Editing a minibinder against a bacterial PIN family toxin

The target was a putative toxin-antitoxin system toxin component of the PIN family, from bacteria.

Target sequence: MRTLVLDTNVLVSGILSEHGPPGWIVDLVMARELATAYDSRIIAEYRDVLARTELKLSPERVNRVLFAIQDAGVLVTPLPWPVALPDADDEPFLASAKAAGAPLVTGNLRHYPTASRCGVTVLSPRQFLETLRDRPGGQRGPGAGDMR

Starting binder sequence: HDEERRERRRRRRLISIILDVVQILIDESGSPEEKAILESWYAQLSAARDSHSPDDDERRRRVLEQIGERLHAFAELRR

In silico complex, binder last:
């Protein structure tokens, strides 16, 4: 079973719209076919954002998604990230991806400049789904580095 | 109080997240008409983020609520 770290923008997009790659990723998490990795900061952000009344999300759907994330997921305790990011609130996502040895999946790669990734694979939702569907003659790129 | 400052920070983070959500929809759209609508929502949300006065906190909340409604309506039409 593949493990990934979900940027909050992918999670929100997948809950709001069932069409497209974010929705398909959320479906696979709900089916327990993907495991999410997260730290305490990430899960707190998920709860805070998904509860916002501005998003008008069904509380029942939010509860089911958060349960699936935690039921099949991996709680990690990452080390502090050694490189500044454009938004410091993005640090938990890279740090957790490194700790889990898993890719970070985000809707906006510009949040994670290549120089700041420290060996973490960062993918768009579409790019991640393509890694699940191996092609004839396809090659796996280098995975998230295990620098420990 | 620190409570108001923390809510402003959470709202700013929420706006950044929703801007990314709208960008995902723009990137996945094959329709120039859909893209134009989504780009308009992006611009409205960006403008709300750039407001600096405390009175603008209520405006930011209303714009976010409107975008949530619009995103739901957009999703229903694409079924």
């Amino acid at each position: 079973m593949r493990t990934l770290v979900l940027d909050t923008n992918v999670l929100v997009s997948g809950i709001l719209s069932e069409h497209g790659p974010p929705g398909w990723i959320v479906d696979l998490v709900m089916a327990r076919e993907l495991a999410t990795a997260y730290d305490s900061r990430i899960i707190a952000e998920y709860r805070d954002v998904l509860a916002r009344t501005e998003l008008k999300l069904s509380p029942e759907r939010v509860n089911r998604v958060l349960f699936a994330i935690q039921d099949a997921g991996v709680l990690v305790t990452p080390l502090p990230w050694p490189v500044a990011l454009p938004d410091a609130d993005d640090e938990p996502f890279l740090a957790s991806a490194k700790a889990a040895g898993a890719p970070l999946v985000t809707g906006n790669l510009r949040h994670y400049p290549t120089a700041s990734r420290c060996g973490v694979t960062v993918l768009s939702p579409r790019q991640f789904l393509e890694t699940l569907r191996d092609r004839p003659g396809g090659q796996r790129g280098p995975g998230a580095g295990d620098m420990r | 109080h620190d409570e108001e400052r923390r809510e402003r920070r959470r709202r700013r983070r929420l706006i950044s997240i929703i801007l990314d959500v709208v960008q995902i929809l723009i990137d996945e759209s094959g329709s120039p008409e859909e893209k134009a609508i989504l780009e308009s929502w992006y611009a409205q949300l960006s403008a709300a983020r750039d407001s600096h006065s405390p009175d603008d906190d209520e405006r930011r909340r209303r714009v976010l609520e409107q975008i949530g409604e619009r995103l739901h309506a957009f999703a229903e039409l694409r079924r």

All structures and binding effects described here were computed, not measured.

Trial 1 made the binder edits Arg11→Thr/Ile17→Val, and predicted affinity was essentially unchanged. Thr11 removed a positive charge near the target's Arg52, while the shorter Val17 kept isoleucine's contacts with target Thr8 and Asn9 but no longer reached Val49. The starting design remained the template, meaning the best design so far, and edits were carried forward only when they improved on it.

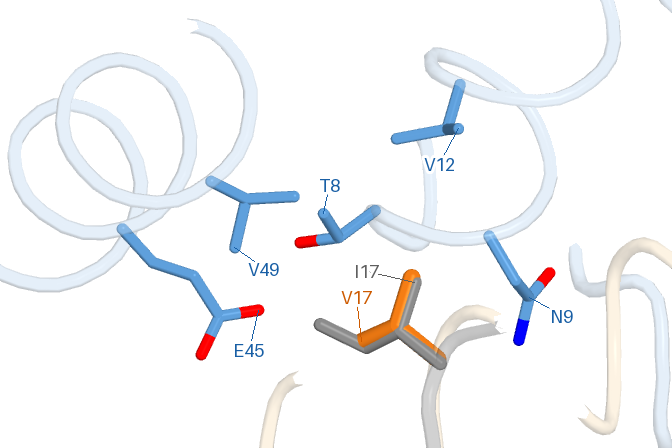
Ile17→Val, with the old side chain in gray, the new one in orange, and target residues including Thr8, Asn9 and Val49 in blue. Throughout, dashed lines are the polar contacts of just the one model drawn; the text follows the consensus of the predictions, so the two can differ.

In trial 2, Arg13→Met/Asp20→Glu was predicted to diminish binding. Arg13 had formed salt bridges with the target's Glu45, Asp87 and Asp90, whereas methionine found no lasting partner. Glu20 kept aspartate's hydrogen bond to target Asn108 but lost those to Asn9 and His111. Leaving the acidic cluster without a polar partner was a plausible cost.

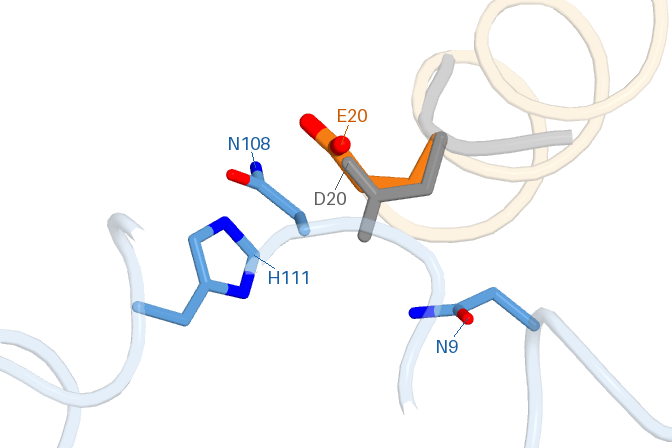
Asp20→Glu beside target Asn9, Asn108 and His111.

Trial 3, Arg13→Gln/His72→Gln, left predicted affinity about level. Gln13 replaced the salt bridges with a hydrogen bond to target Glu45. Gln72 stayed against target Lys56, though its hydrogen bond went to the backbone of Leu55 instead of Lys56. Position 13 apparently could do without a charge in this pairing.

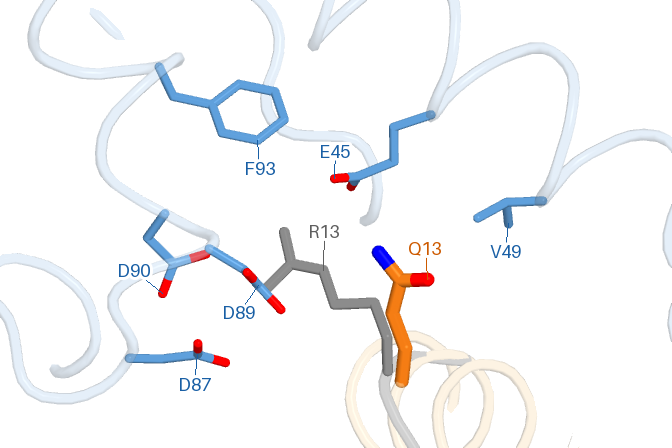
Arg13→Gln near target Glu45, Asp87, Asp89 and Asp90.

With Ile18→Tyr/Leu71→Lys in trial 4, predicted affinity decreased. Tyr18 kept the contact with target Leu55 and added Val49, and position 71 went from grazing target Leu16 to a salt bridge with Glu18. However, the binder's Glu7 lost its salt bridge to target Arg52, perhaps because the bulky ring shifted the first helix.

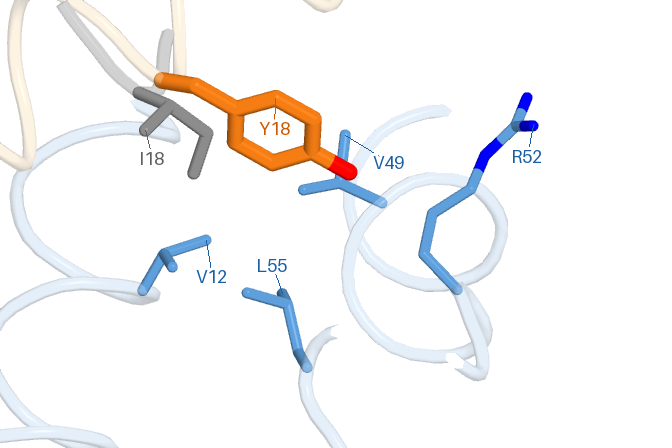
Ile18→Tyr among target Val12, Val49, Arg52 and Leu55.

Trial 5 introduced Glu65→Arg/Arg79→Gln, with no appreciable change in predicted binding. Position 65 only brushed target Glu54 with either charge. Gln79 gave up a salt bridge to target Glu18, suggesting that this pairing at the binder's tail contributed little.

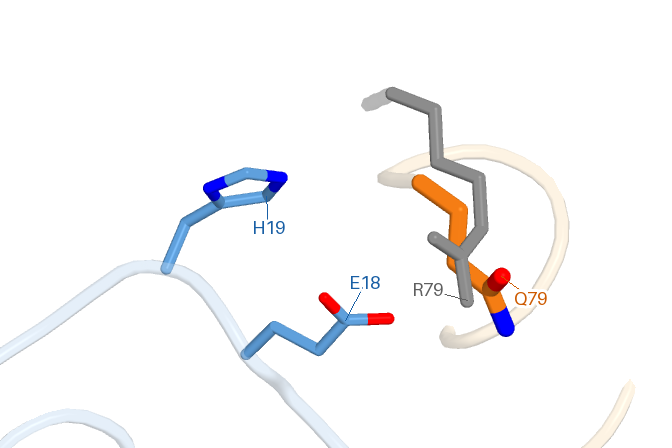
Arg79→Gln next to target Glu18 and His19.

In trial 6, Ser16→Thr/Ile24→Met was predicted to boost binding. Position 16 hardly met target His111 before or after. Ile24 had rested on target Pro22 and Gly107, and the longer, more flexible methionine lay against Asn9, Ser13 and Gly107. The binder's Ala75 also picked up target Leu16. The contacts pointed toward a better fit at position 24, although neither edit was tested alone. Both entered the template.

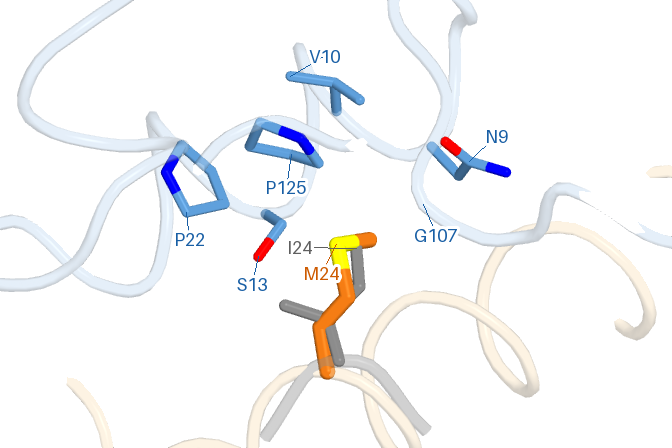
Ile24→Met with target Asn9, Ser13, Pro22 and Gly107.

Trial 7 tried Asp20→Ala/Glu69→Asp, and predicted affinity held steady. Alanine lost the hydrogen bonds to target Asn9, Asn108 and His111 but still touched both asparagines. Asp69 added a salt bridge to the existing contact with target Lys56. That may have compensated, or the hydrogen bonds may barely have repaid the cost of stripping water from aspartate.

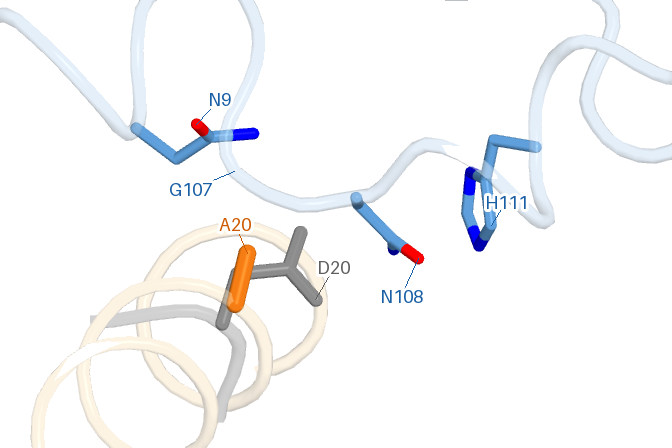
Asp20→Ala near target Asn9, Gly107, Asn108 and His111.

Arg11→Tyr/Glu65→Leu, in trial 8, was predicted to diminish binding greatly. Tyr11 replaced the like-charge pairing with target Arg52 by packing and a hydrogen bond. Glu65, which in this template formed a salt bridge with target Lys56, became a leucine lying against Glu54. The binder's Ile17 also lost target Val49, and its Arg78 lost a backbone hydrogen bond to target His19. These changes did not clearly explain so large a drop.

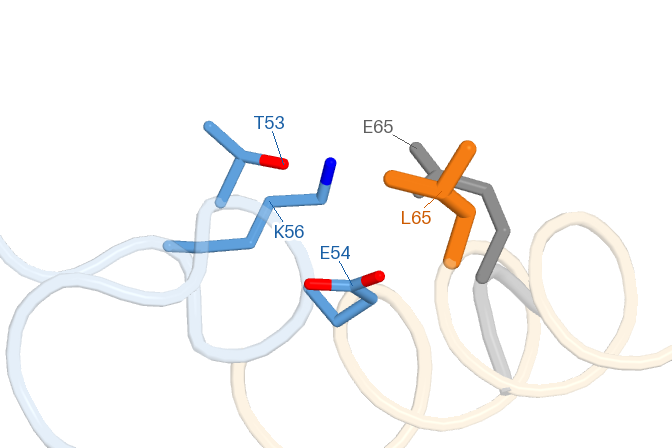
Glu65→Leu beside target Thr53, Glu54 and Lys56.

Trial 9 combined Leu14→Glu/Glu28→Phe, and predicted affinity decreased sharply. Leu14 had lain along target Arg52 and Glu54. Glu14 instead formed a salt bridge with Arg52, while the binder's Glu7 lost its own. Phe28 extended the contact with target Pro21 to Pro22. Sacrificing nonpolar packing merely to exchange salt bridges could have hurt, as could losing the acid at position 28.

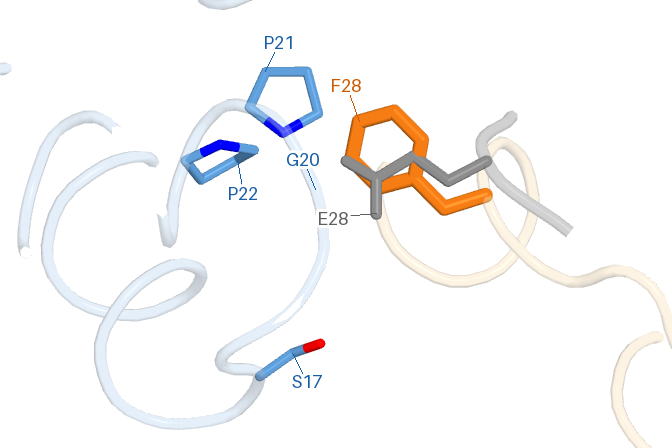
Glu28→Phe near target Ser17, Gly20, Pro21 and Pro22.

In trial 10, Glu7→Ile/Ile17→Lys brought a large decrease in predicted affinity. Ile7 lost the salt bridge to target Arg52. Ile17 had nestled among target Thr8, Asn9, Val12 and Val49, and lysine kept only Thr8 while pairing with the target's Asp7 and Asp90. Burying a charge is expensive, and the new salt bridges probably did not make up for it.

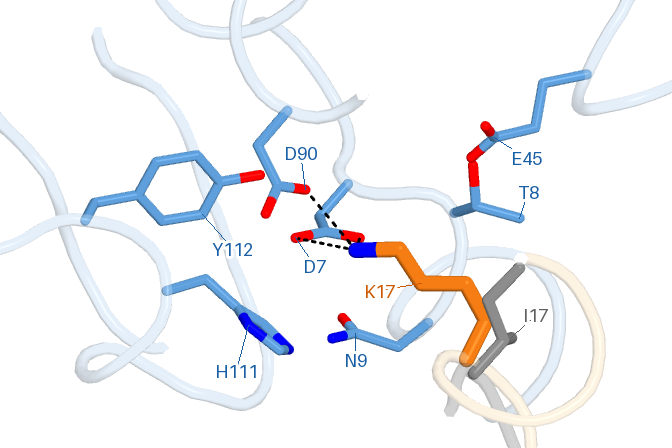
Ile17→Lys with target Asp7, Thr8, Asn9 and Asp90.

Trial 11, Arg49→Tyr/Leu64→Gln, was predicted to diminish binding. Binder position 49 had no stable target contact in either form, and Gln64 largely gave up leucine's contact with target Glu54. The binder's Glu69, Ala75 and Arg78 also lost contacts, hinting that the third helix sat differently.

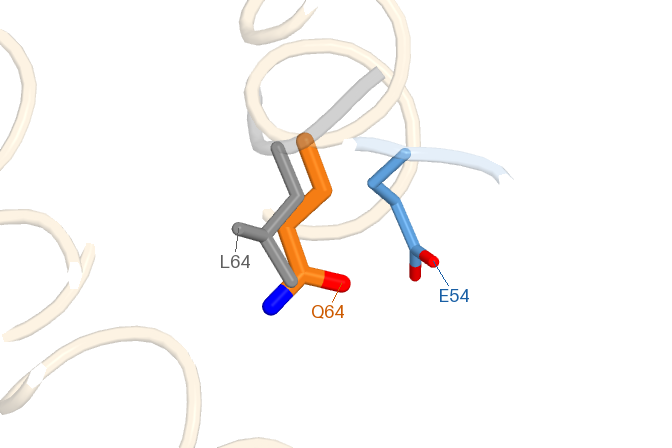
Leu64→Gln next to target Glu54.

After Glu28→Met/Leu64→Lys in trial 12, predicted affinity decreased steeply. Position 28 moved from target Pro21 to Pro22, and Lys64 exchanged leucine's packing against target Glu54 for a salt bridge. The binder's Ile17 and Ala75 lost target Val49 and Leu16, respectively, so the charge pair may have come at the expense of nonpolar fit.

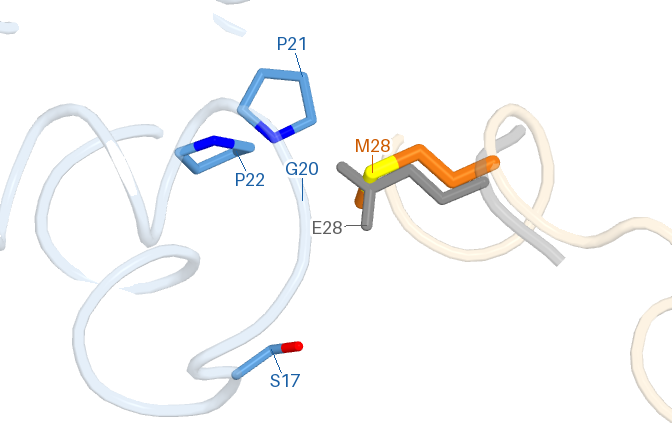
Glu28→Met beside target Pro21 and Pro22.

Trial 13 made Glu28→Ile/Leu71→Ile, and predicted affinity decreased. Ile71 reached target Leu16, where leucine had made no firm contact, but Ile28 came away from target Pro21, and the binder's Ile17 again lost target Val49. Phenylalanine, methionine and isoleucine at position 28 had all accompanied declines, suggesting a preference for glutamate, though each had a companion edit.

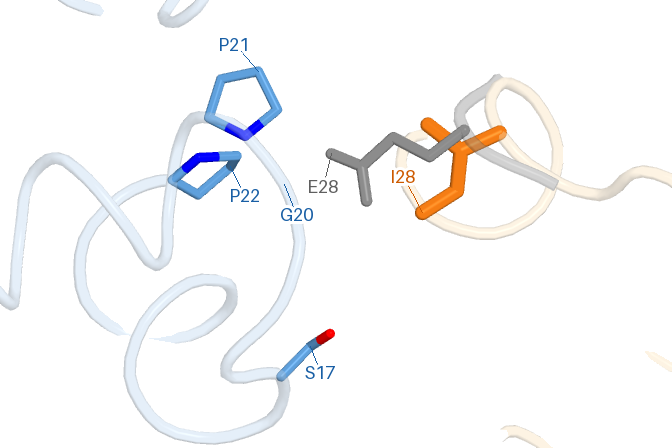
Glu28→Ile with target Ser17, Gly20, Pro21 and Pro22.

In trial 14, Arg13→Asn/His72→Trp was predicted to diminish binding severely. The short Asn13 lost all of arginine's contacts with the target's acidic cluster, while Trp72 leaned on target Lys56 as histidine had. Like methionine, and unlike glutamine, asparagine failed to engage target Glu45. That may explain the pattern, although tryptophan's bulk could also have contributed.

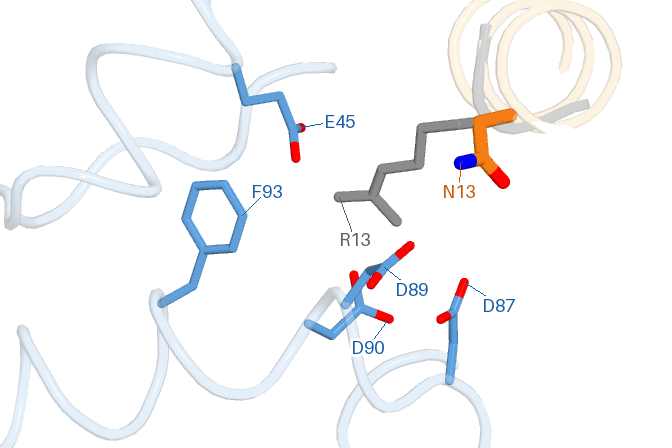
Arg13→Asn near target Glu45, Asp87, Asp89 and Asp90.

Leu64→Arg/Gly68→Arg decreased predicted affinity in trial 15. Where leucine had touched target Glu54 and glycine had scarcely reached it, both arginines formed salt bridges with it. But Arg64 also approached the target's positive Arg52, and the binder's Ile18 and Val21 lost target Leu55 and Asn9, respectively. Repulsion and disturbed packing may have outweighed the gains.

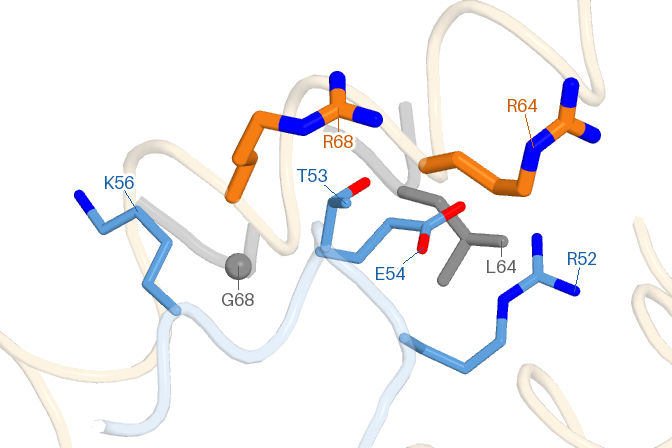
Leu64→Arg/Gly68→Arg beside target Arg52, Glu54 and Lys56.

Trial 16 introduced Leu25→Phe/Gly68→Val, which was predicted to boost binding. Phe25 settled against target Ser17, which leucine had only skimmed. Val68 met target Leu55, where glycine had offered no side chain, and the binder's Leu14 reached Leu55 too. A few contacts were lost elsewhere, but filling these gaps with nonpolar bulk seemed to matter more. The edits' contributions could not be separated, and both joined the template.

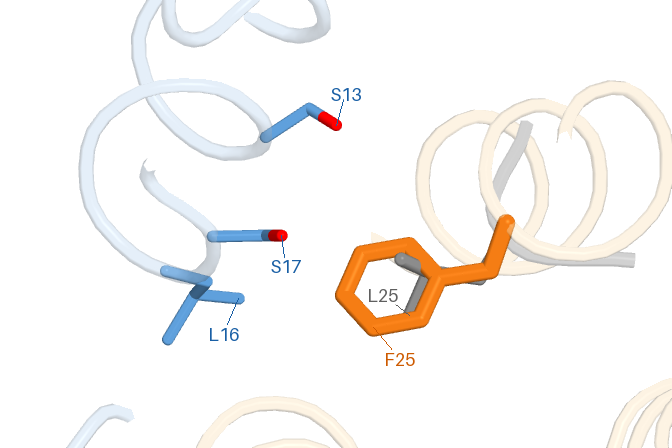
Leu25→Phe with target Ser13, Leu16 and Ser17.

Trial 17 repeated Asp20→Ala/Glu69→Asp on the new template, and predicted affinity stayed about the same. Ala20 again shed the hydrogen bonds while touching target Asn9 and Asn108. Asp69 formed a salt bridge with target Lys56, where glutamate had lacked a steady partner. The template was kept.

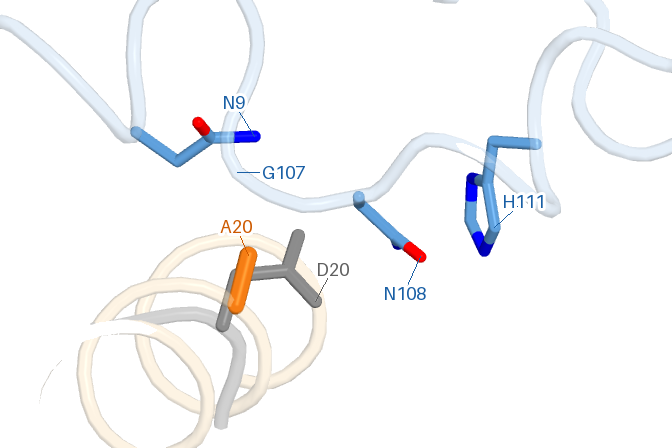
Asp20→Ala beside target Asn9, Asn108 and His111.

The best design overall came from trial 16 and carried Ser16→Thr/Ile24→Met/Leu25→Phe/Gly68→Val. Its predicted affinity was higher than the starting design's, and its interface was modelled with confidence.

Final binder sequence: HDEERRERRRRRRLITIILDVVQMFIDESGSPEEKAILESWYAQLSAARDSHSPDDDERRRRVLEQIVERLHAFAELRR

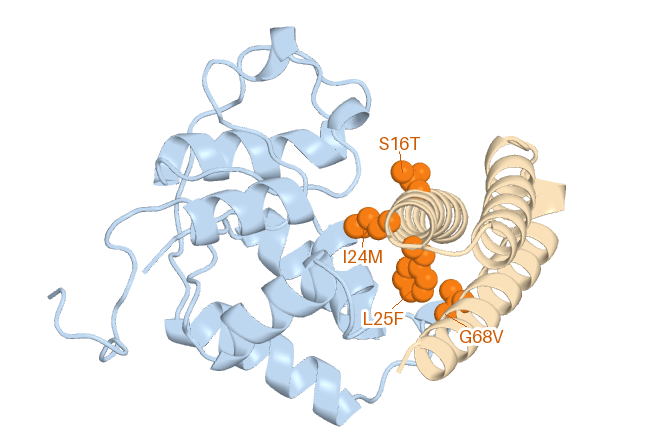
The final complex, with the target in pale blue, the binder in pale orange and the side chains that differ from the start as orange spheres.

The predictions favored a binder whose first helix carried most of the interface on a nonpolar face: Leu14 and Ile18 against target Leu55, Ile17 and Val21 around target Val12, Met24 between target Asn9, Ser13 and Gly107, and Phe25 on target Ser17. On the third helix they favored Leu64 and Val68 against target Glu54 and Leu55. Among polar positions, they favored a side chain at 13 able to bond with target Glu45, either arginine or glutamine, and glutamate at 28, which in the final model paired with target Arg126. Alanine at binder position 20, valine at 17 and glutamine at 79 were tolerated.

Because edits came in pairs, these preferences remained inferences. On that footing, the predictions argued against charges at binder positions 14 and 17, nonpolar replacements for Glu28, and polar or positive replacements for Leu64. New salt bridges repeatedly failed to increase predicted affinity, whereas both gains came with better reach by nonpolar side chains.